Side-chain choices in a nanobody against a Sphingorhabdus peptidoglycan endopeptidase

The target, a Sphingorhabdus peptidoglycan endopeptidase or possibly one domain of it: MTADLIAFRANAQLNTPFRFRGRTPGVALDCVGLVLTALGPIAETTVDCPSYSLRGDFRSVILSCFGKLPFLLLHEGETGCDGDIILAAAGPSQLHLMVAANSGWVHAHAGLGRVVFTPIWPGWPIIHRWRFIGD

The starting binder, a nanobody of 118 residues: EVQLVESGGGLVQPGGSLRLSCAASDYTGDFDIMGWYRQAPGKGREFVAAIISDGTANYADSVKGRFTISRDNSKNTVYLQMNSLRAEDTAVYYCAAESKSNRDYVYWGQGTQVTVSS

Modelled complex:
């Protein structure tokens, strides 16, 4: 149910314009904004990371915030499912968040200027993968 | 309880048009996100289009430019105008909606068959 909700909300944002620090569903999102939108009420009541986690090397802050939520941290090699949240290293000091949906990845793509669906993993090292296990 | 009921499916020739409708029964609240998904035989459910309460619409790349989603908030109804239909659009089309008051739940319709065939 909730994994379906996460994927449902992410899909609803396809083609939303990209904006750095964008947090407005349907209007402008960055990669953090997309994930917060997909989490919906889960993020609204619990997570206070968005304004702090957008700058520099904020990996530990993201991990701490997700550690407060009912997510299972997946090990390398485990089978993925729709609704999973992925943190990847898209480049030197560049972190990127994505949502698993439709047997692929929905994410806010700065280069393409919008939220896109990527059917094939782009080859970035995965730092963490989380699965929502709460209800 | 709330049920979403799709209508407007059917058989159409390639290049033809159909208009799908989805109305909520026995619901007086507001929906935040309304949308359409489809599922072809042997495939997973695929996102088609979504529209939020302010009228902003988003589409899958496969239907952009051919399909138009719209909604009538006074009737809690969402529509999908499908133009320039192709064989690959053949699927069961499902309506989905997220309530503003119960955001822990997505309501799904039972589906309506769209078949594009000569």
């Amino acid at each position: 149910m909730t994994a379906d909700l996460i994927a449902f909300r992410a899909n609803a944002q396809l083609n939303t314009p990209f904006r750095f620090r964008g947090r407005t569903p349907g209007v402008a999102l960055d990669c953090v904004g997309l994930v917060l939108t997909a989490l919906g009420p889960i993020a609204e009541t619990t997570v206070d990371c968005p304004s702090y986690s957008l700058r520099g090397d904020f990996r530990s802050v993201i991990l701490s915030c997700f550690g407060k939520l009912p997510f299972l941290l997946l090990h390398e090699g485990e089978t993925g499912c729709d609704g999973d949240i992925i943190l990847a290293a898209a480049g030197p000091s560049q972190l990127h968040l994505m949502v698993a949906a439709n047997s692929g990845w929905v994410h806010a793509h700065a280069g393409l200027g919008r939220v896109v669906f990527t059917p094939i993993w782009p080859g970035w090292p995965i730092i963490h993968r989380w699965r929502f296990i709460g209800d | 309880e709330v049920q979403l009921v799709e209508s407007g499916g059917g058989l159409v020739q390639p290049g033809g048009s159909l208009r799908l409708s989805c109305a909520a029964s026995d619901y007086t609240g507001d929906f935040d996100i309304m949308g359409w998904y489809r599922q072809a035989p042997g495939k997973g459910r695929e996102f088609v289009a979504a529209i939020i309460s302010d009228g902003t619409a988003n589409y899958a790349d496969s239907v952009k430019g051919r399909f138009t989603i719209s909604r009538d908030n006074s009737k809690n109804t969402v529509y999908l105008q499908m133009n320039s239909l192709r064989a690959e659009d053949t699927a069961v089309y499902y309506c989905a909606a997220e309530s503003k008051s119960n955001r822990d739940y997505v309501y799904w319709g039972q589906g309506t068959q769209v078949t594009v065939s000569s």

The site of interest lies largely near the target's N-terminus. A helical stretch contributes D4, L5, A7, F8, R9, N11, A12 and Q13, and P41 and E44 are also helical. Loops supply M1, T2, L14, N15, T16, P25, G26 and N102. The surface thus mixes nonpolar side chains with charges and polar groups.

All structures and binding changes here come from a computational model's assessment of predicted interfaces, not from measurement. Residues are numbered sequentially along each chain, without an antibody numbering scheme. Each variant is built from and compared with the parent, the best design up to that point. The first parent is the starting nanobody, which the model cannot place on the target with confidence.

1. D104S replaces an aspartate in the binder's CDR3 with serine, and predicted affinity is lower. The substitution removes a negative charge and leaves a small hydroxyl side chain. Neither parent nor variant docks reliably, so no particular contact can be blamed.

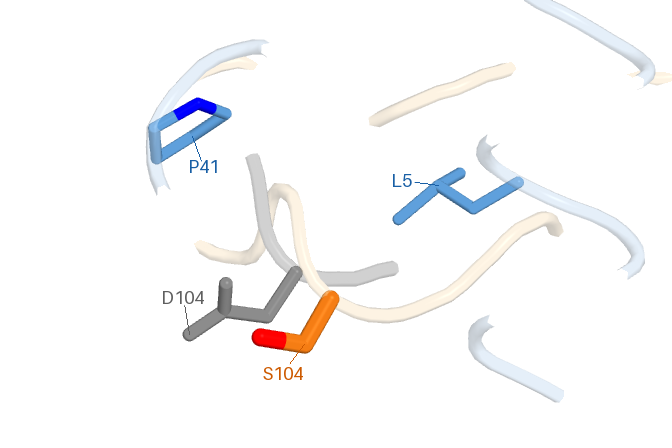
D104S near target L5 and P41, with the old side chain in gray, the new one in orange and target residues in blue. Each close-up shows one of several predicted models, with close polar atoms joined by dashes; the text goes by what most predictions agree on, which may be fewer bonds.

2. E98D, also in CDR3, is predicted to impair binding. Aspartate keeps the charge of glutamate but holds it one methylene closer to the backbone. Reach may therefore matter here, although the placement remains too uncertain to show it. The parent is unchanged.

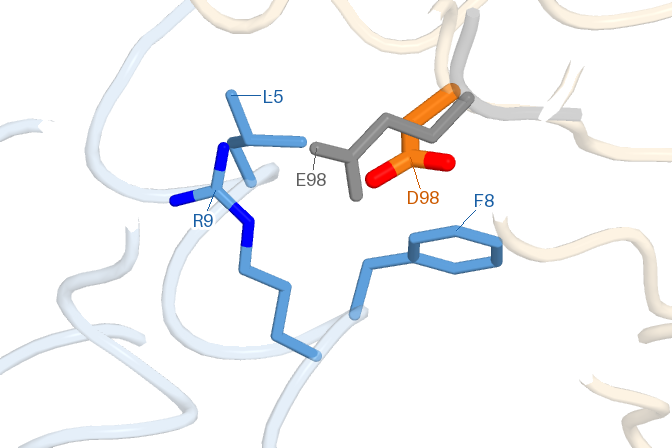
E98D with target L5, F8 and R9.

3. With I33R in CDR1, the modelled interaction gets weaker. A compact hydrophobic side chain becomes a long, positively charged one, which is generally costly to bury without a partner. That explanation is tentative, since neither design has a dependable pose, and I33 stays.

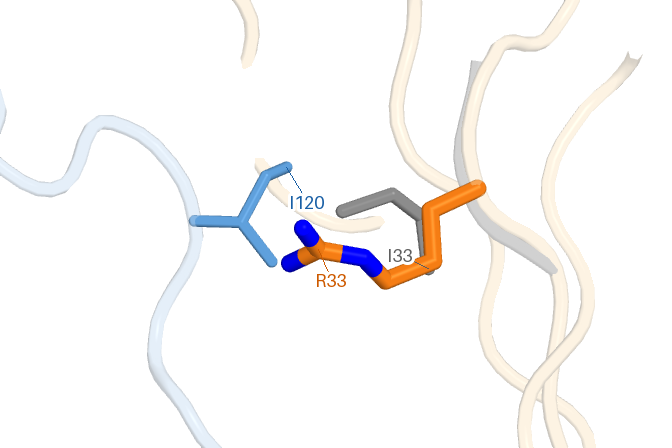
I33R with target I120, the old binder laid onto the new pose.

4. R103S and D104Y together rank lower than the parent. The pair removes two adjacent, opposite charges from CDR3 and introduces an aromatic ring. Docking is again unresolved, and the two effects cannot be separated. Both replacements of D104 so far appear in poorer variants, which hints that aspartate is useful there.

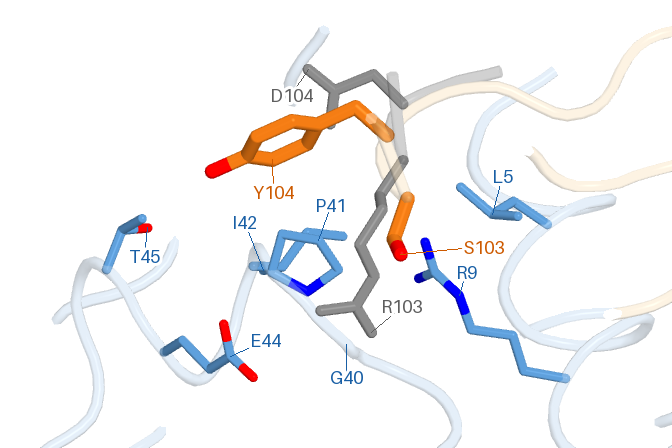
R103S and D104Y with target residues including L5, R9, P41 and E44.

5. I52L and T56I both alter CDR2, and predicted binding is stronger. The model now settles on a pose, in which binder L52 grazes target A12, Q13 and G26 while I56 rests against G26. Glycine leaves its backbone exposed, so trading threonine's hydroxyl for more hydrocarbon plausibly gives a snug cover for this loop. Neither substitution can take the credit alone, and both pass into the new parent.

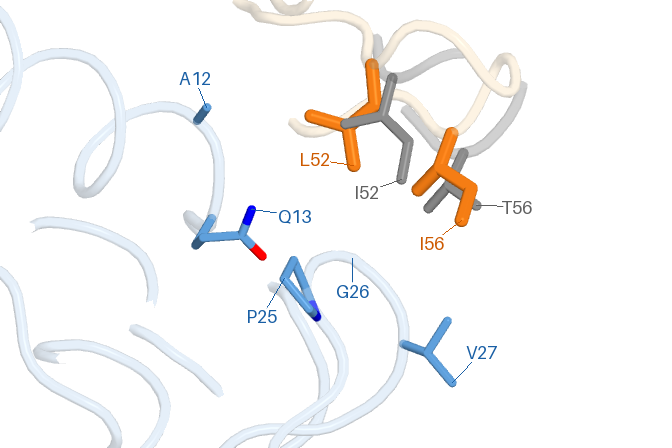
I52L and T56I with target A12, Q13, P25, G26 and V27.

6. For L52V with N58F, again in CDR2, predicted affinity is much lower. In the parent, binder N58 hydrogen-bonds to the backbone of target A12 and lies against A12 and L14, while L52 makes its light contacts nearby. The variant loses the defined pose. Phenylalanine cannot supply the amide's hydrogen bond and valine has less reach than leucine, so either could be responsible. Both are discarded.

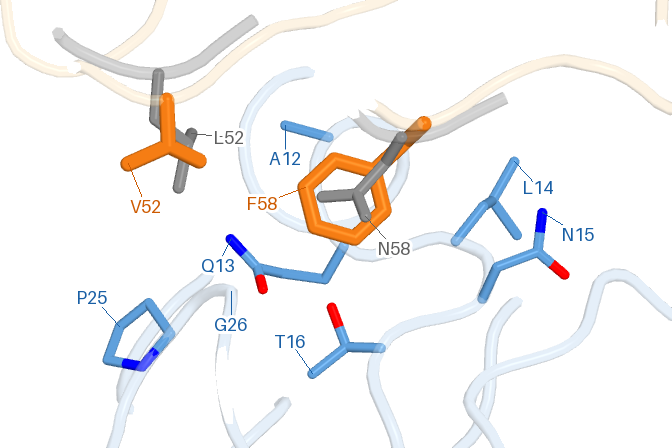
N58F and L52V with target residues including A12, Q13, L14 and G26.

7. Combining A96V and R103I in CDR3 is predicted to impair binding. The parent's A96 sits against the ring of target F8. Its R103 contacts target P41 and shares a hydrogen bond involving backbone with target R9, despite bringing two positive charges close together. The variant can no longer be placed reliably. Valine may crowd F8, or a branched hydrophobic residue may suit position 103 poorly, and neither is kept.

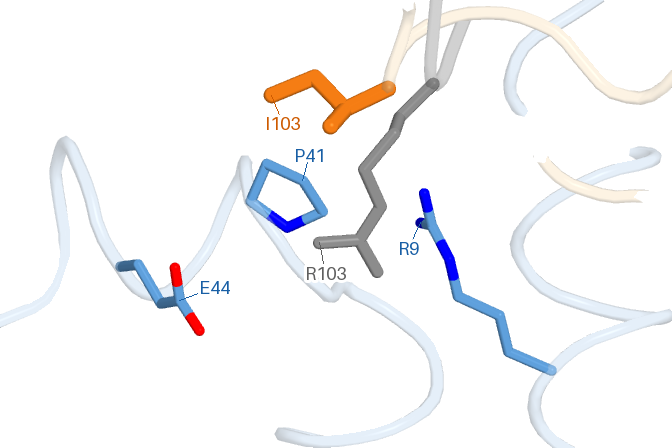
R103I with target R9, P41 and E44.

8. R103N on its own leaves predicted binding about the same. Binder N103 only brushes target L5, R9 and P41, giving up the hydrogen bond and the closer contact with P41. It also removes the like charge beside R9, so loss and relief may roughly cancel. Arginine is evidently not essential in the model, but the parent retains it.

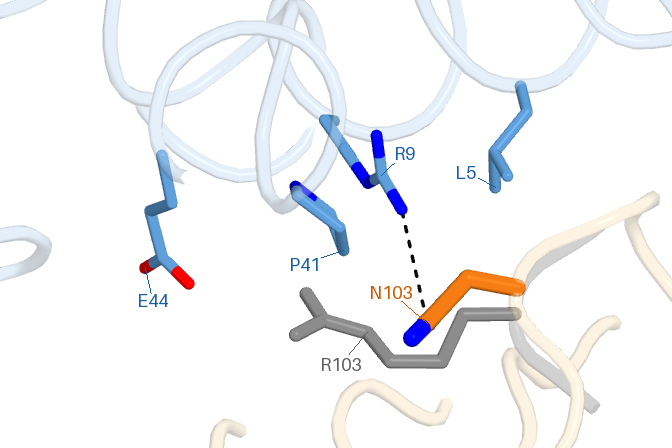
R103N with target L5, R9, P41 and E44.

9. I56Y in CDR2 makes the modelled interaction much weaker. Where isoleucine lay against target G26, tyrosine leaves the complex without a trustworthy pose. Because this is a single substitution, the loss belongs to position 56. A large, rigid ring with a polar tip probably fits this loop less well than a compact aliphatic group, and I56 remains.

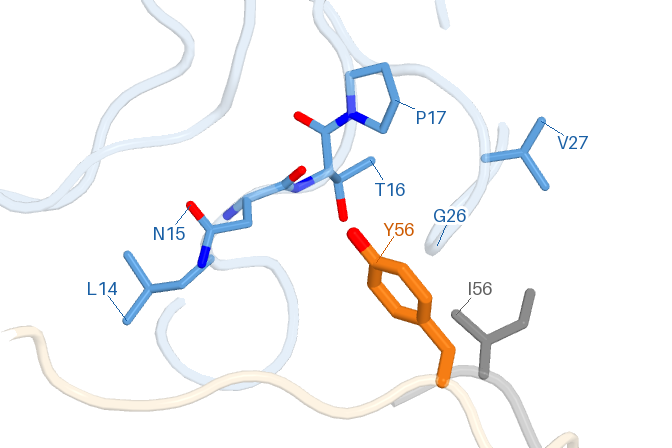
I56Y with target residues including N15, T16, G26 and V27.

10. N102D and Y105K, both in the binder's CDR3, are predicted to improve binding. Binder residue 102 has no persistent contact with the target in either form, and K105 skims target L5 just as Y105 did. The contacts do not explain the gain, though the new charges might influence the loop's shape. Both substitutions are carried forward.

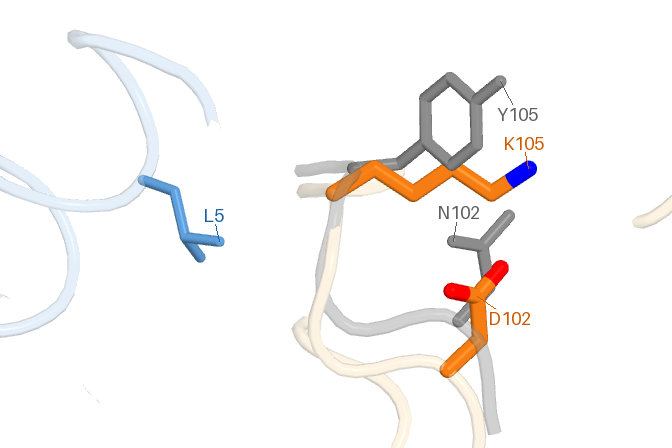
Binder substitutions Y105K and N102D with target L5.

11. After S53G in CDR2, predicted affinity is higher. Neither serine nor glycine makes a lasting contact with the target, so the effect is presumably indirect. Glycine permits backbone angles that other residues disfavor, which could help the loop present L52 and I56. G53 joins the parent.

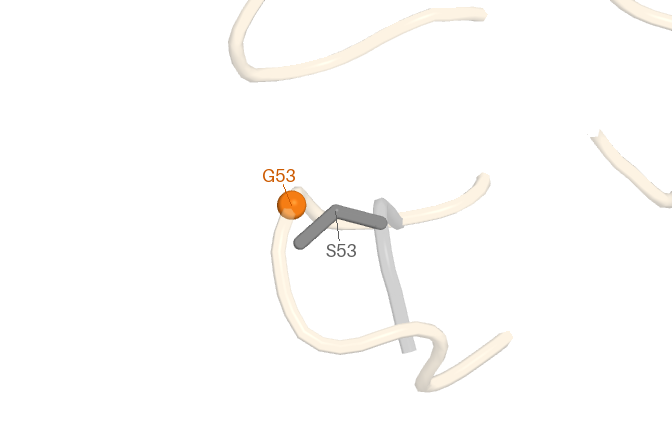
S53G, with no target residue close enough to be drawn.

12. V106L lengthens a CDR3 side chain, and the modelled interaction gets stronger. Valine already lies against target L5 and F8, and leucine keeps these contacts while extending to D4. Fuller coverage of this largely nonpolar patch of the helix is a likely reason. Elsewhere, binder F47 gains a backbone hydrogen bond to target N102, and binder Y59 loses one to target N15. This variant becomes the parent.

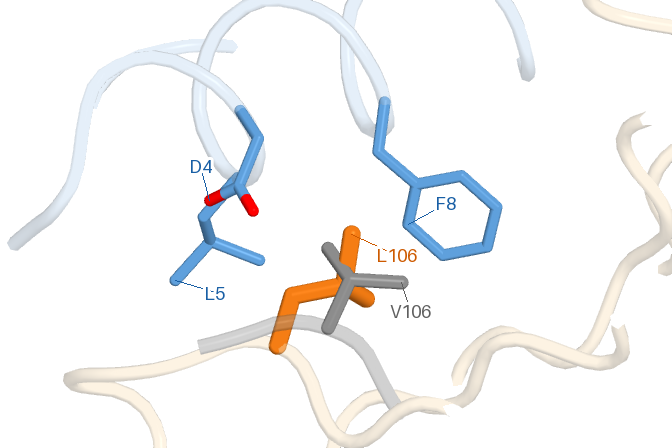
V106L with target D4, L5 and F8.

13. N58H in CDR2, paired with L106I in CDR3, ranks far lower. The parent uses N58 to engage target A12 and L14, and L106 to cover D4, L5 and F8, whereas the variant has no well-defined pose. Histidine is bulkier than asparagine and positions its polar atoms differently. Isoleucine, like the earlier valine, branches next to the backbone. Either change could spoil the fit, although N58 has now been replaced in two sharply poorer variants. The parent stands.

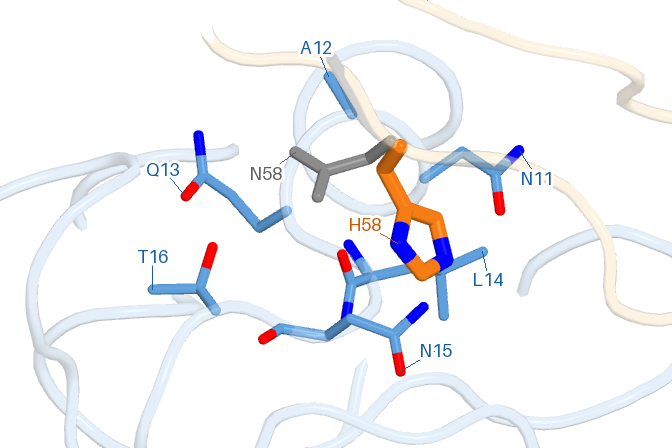
N58H with target N11 through T16, the variant laid onto the earlier design's pose.

14. With D32A in CDR1 and S101D in CDR3, predicted affinity is essentially unchanged. Neither position holds a regular contact with the target before or after. Moving a negative charge between two such positions seems to matter little, unless opposing effects cancel. The pair is not adopted.

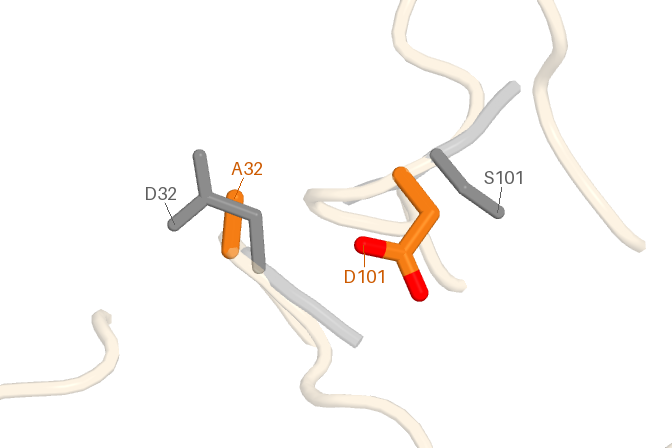
D32A and S101D, with no target residue close enough to be drawn.

15. D54S removes a charge from CDR2, and the variant ranks level with the parent. Position 54 stays clear of sustained contact either way. The backbone hydrogen bond between binder F47 and target N102 disappears at no evident cost, suggesting that it contributes little to the gain seen with V106L. The parent keeps D54.

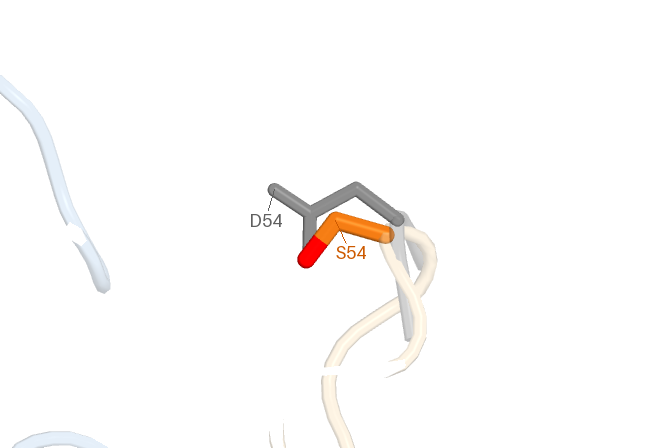
D54S, with no target residue close enough to be drawn.

16. When A50P and L52N are made together in CDR2, predicted binding is much weaker. Proline still sits against target A12, as alanine did, but N52 loses leucine's light contacts with A12, Q13, P25 and G26. Binder N58 also shifts, gaining a hydrogen bond to the backbone of target L14 while losing its close fit against A12. Proline may distort the strand leading into the loop, or asparagine may be too polar for this spot. Neither is retained.

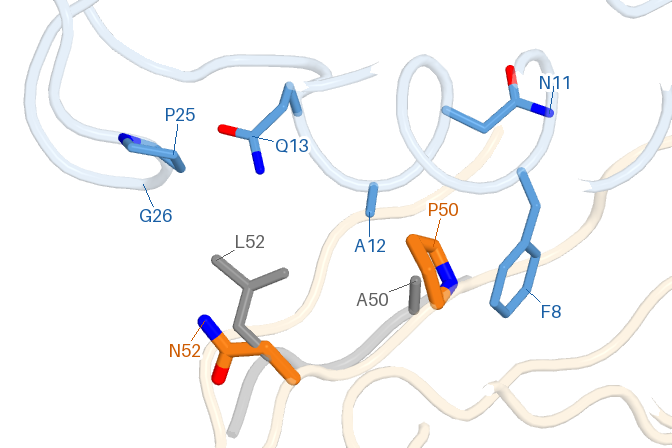
A50P and L52N with target residues including A12, Q13, P25 and G26.

The best design overall is variant 12, which carries I52L, S53G, T56I, N102D, Y105K and V106L. It ranks far higher than the start, and its predicted interface is moderately confident.

Its sequence is: EVQLVESGGGLVQPGGSLRLSCAASDYTGDFDIMGWYRQAPGKGREFVAAILGDGIANYADSVKGRFTISRDNSKNTVYLQMNSLRAEDTAVYYCAAESKSDRDKLYWGQGTQVTVSS

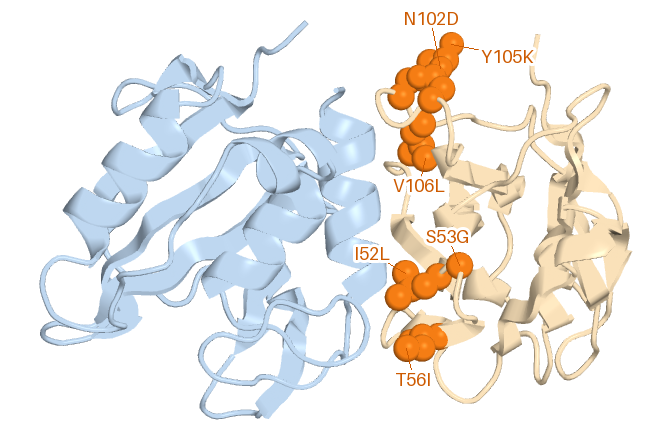
The whole final complex, with the target in pale blue, the binder in pale orange and side chains that differ from the start as orange spheres.

Against this target, the predictions favor nonpolar cover for the N-terminal helix. Target F8 is surrounded by binder I33, A96, L106 and framework Y37. Leucine does better than valine at 106, where it also covers target L5 and, along with framework W108, reaches D4. Target A12 is met by binder I33 and the small A50, and framework F47 lies against target N11 and L14. At the target's G26 loop, the favored CDR2 combines L52 and I56 with a flexible G53.

The predictions also favor keeping specific polar partners. Binder E98 forms a salt bridge with target R9 and contacts L5, which may explain why the shorter aspartate fares worse. N58 bonds to the backbone of target A12, and Y37 to target N11. D104 meets target M1 backbone to backbone, which leaves the preference for its side chain unexplained. So too is the benefit of binder D102 with K105. Position 103 accepts arginine or asparagine, and 32, 54 and 101 appear tolerant of the changes tried.

The changes to avoid on this evidence are tyrosine at 56, arginine at 33, aspartate at 98 and serine at 104. Rings at 58, shorter or polar residues at 52, proline at 50, valine at 96 and isoleucine at 106 also call for caution, though each was tested only alongside another substitution.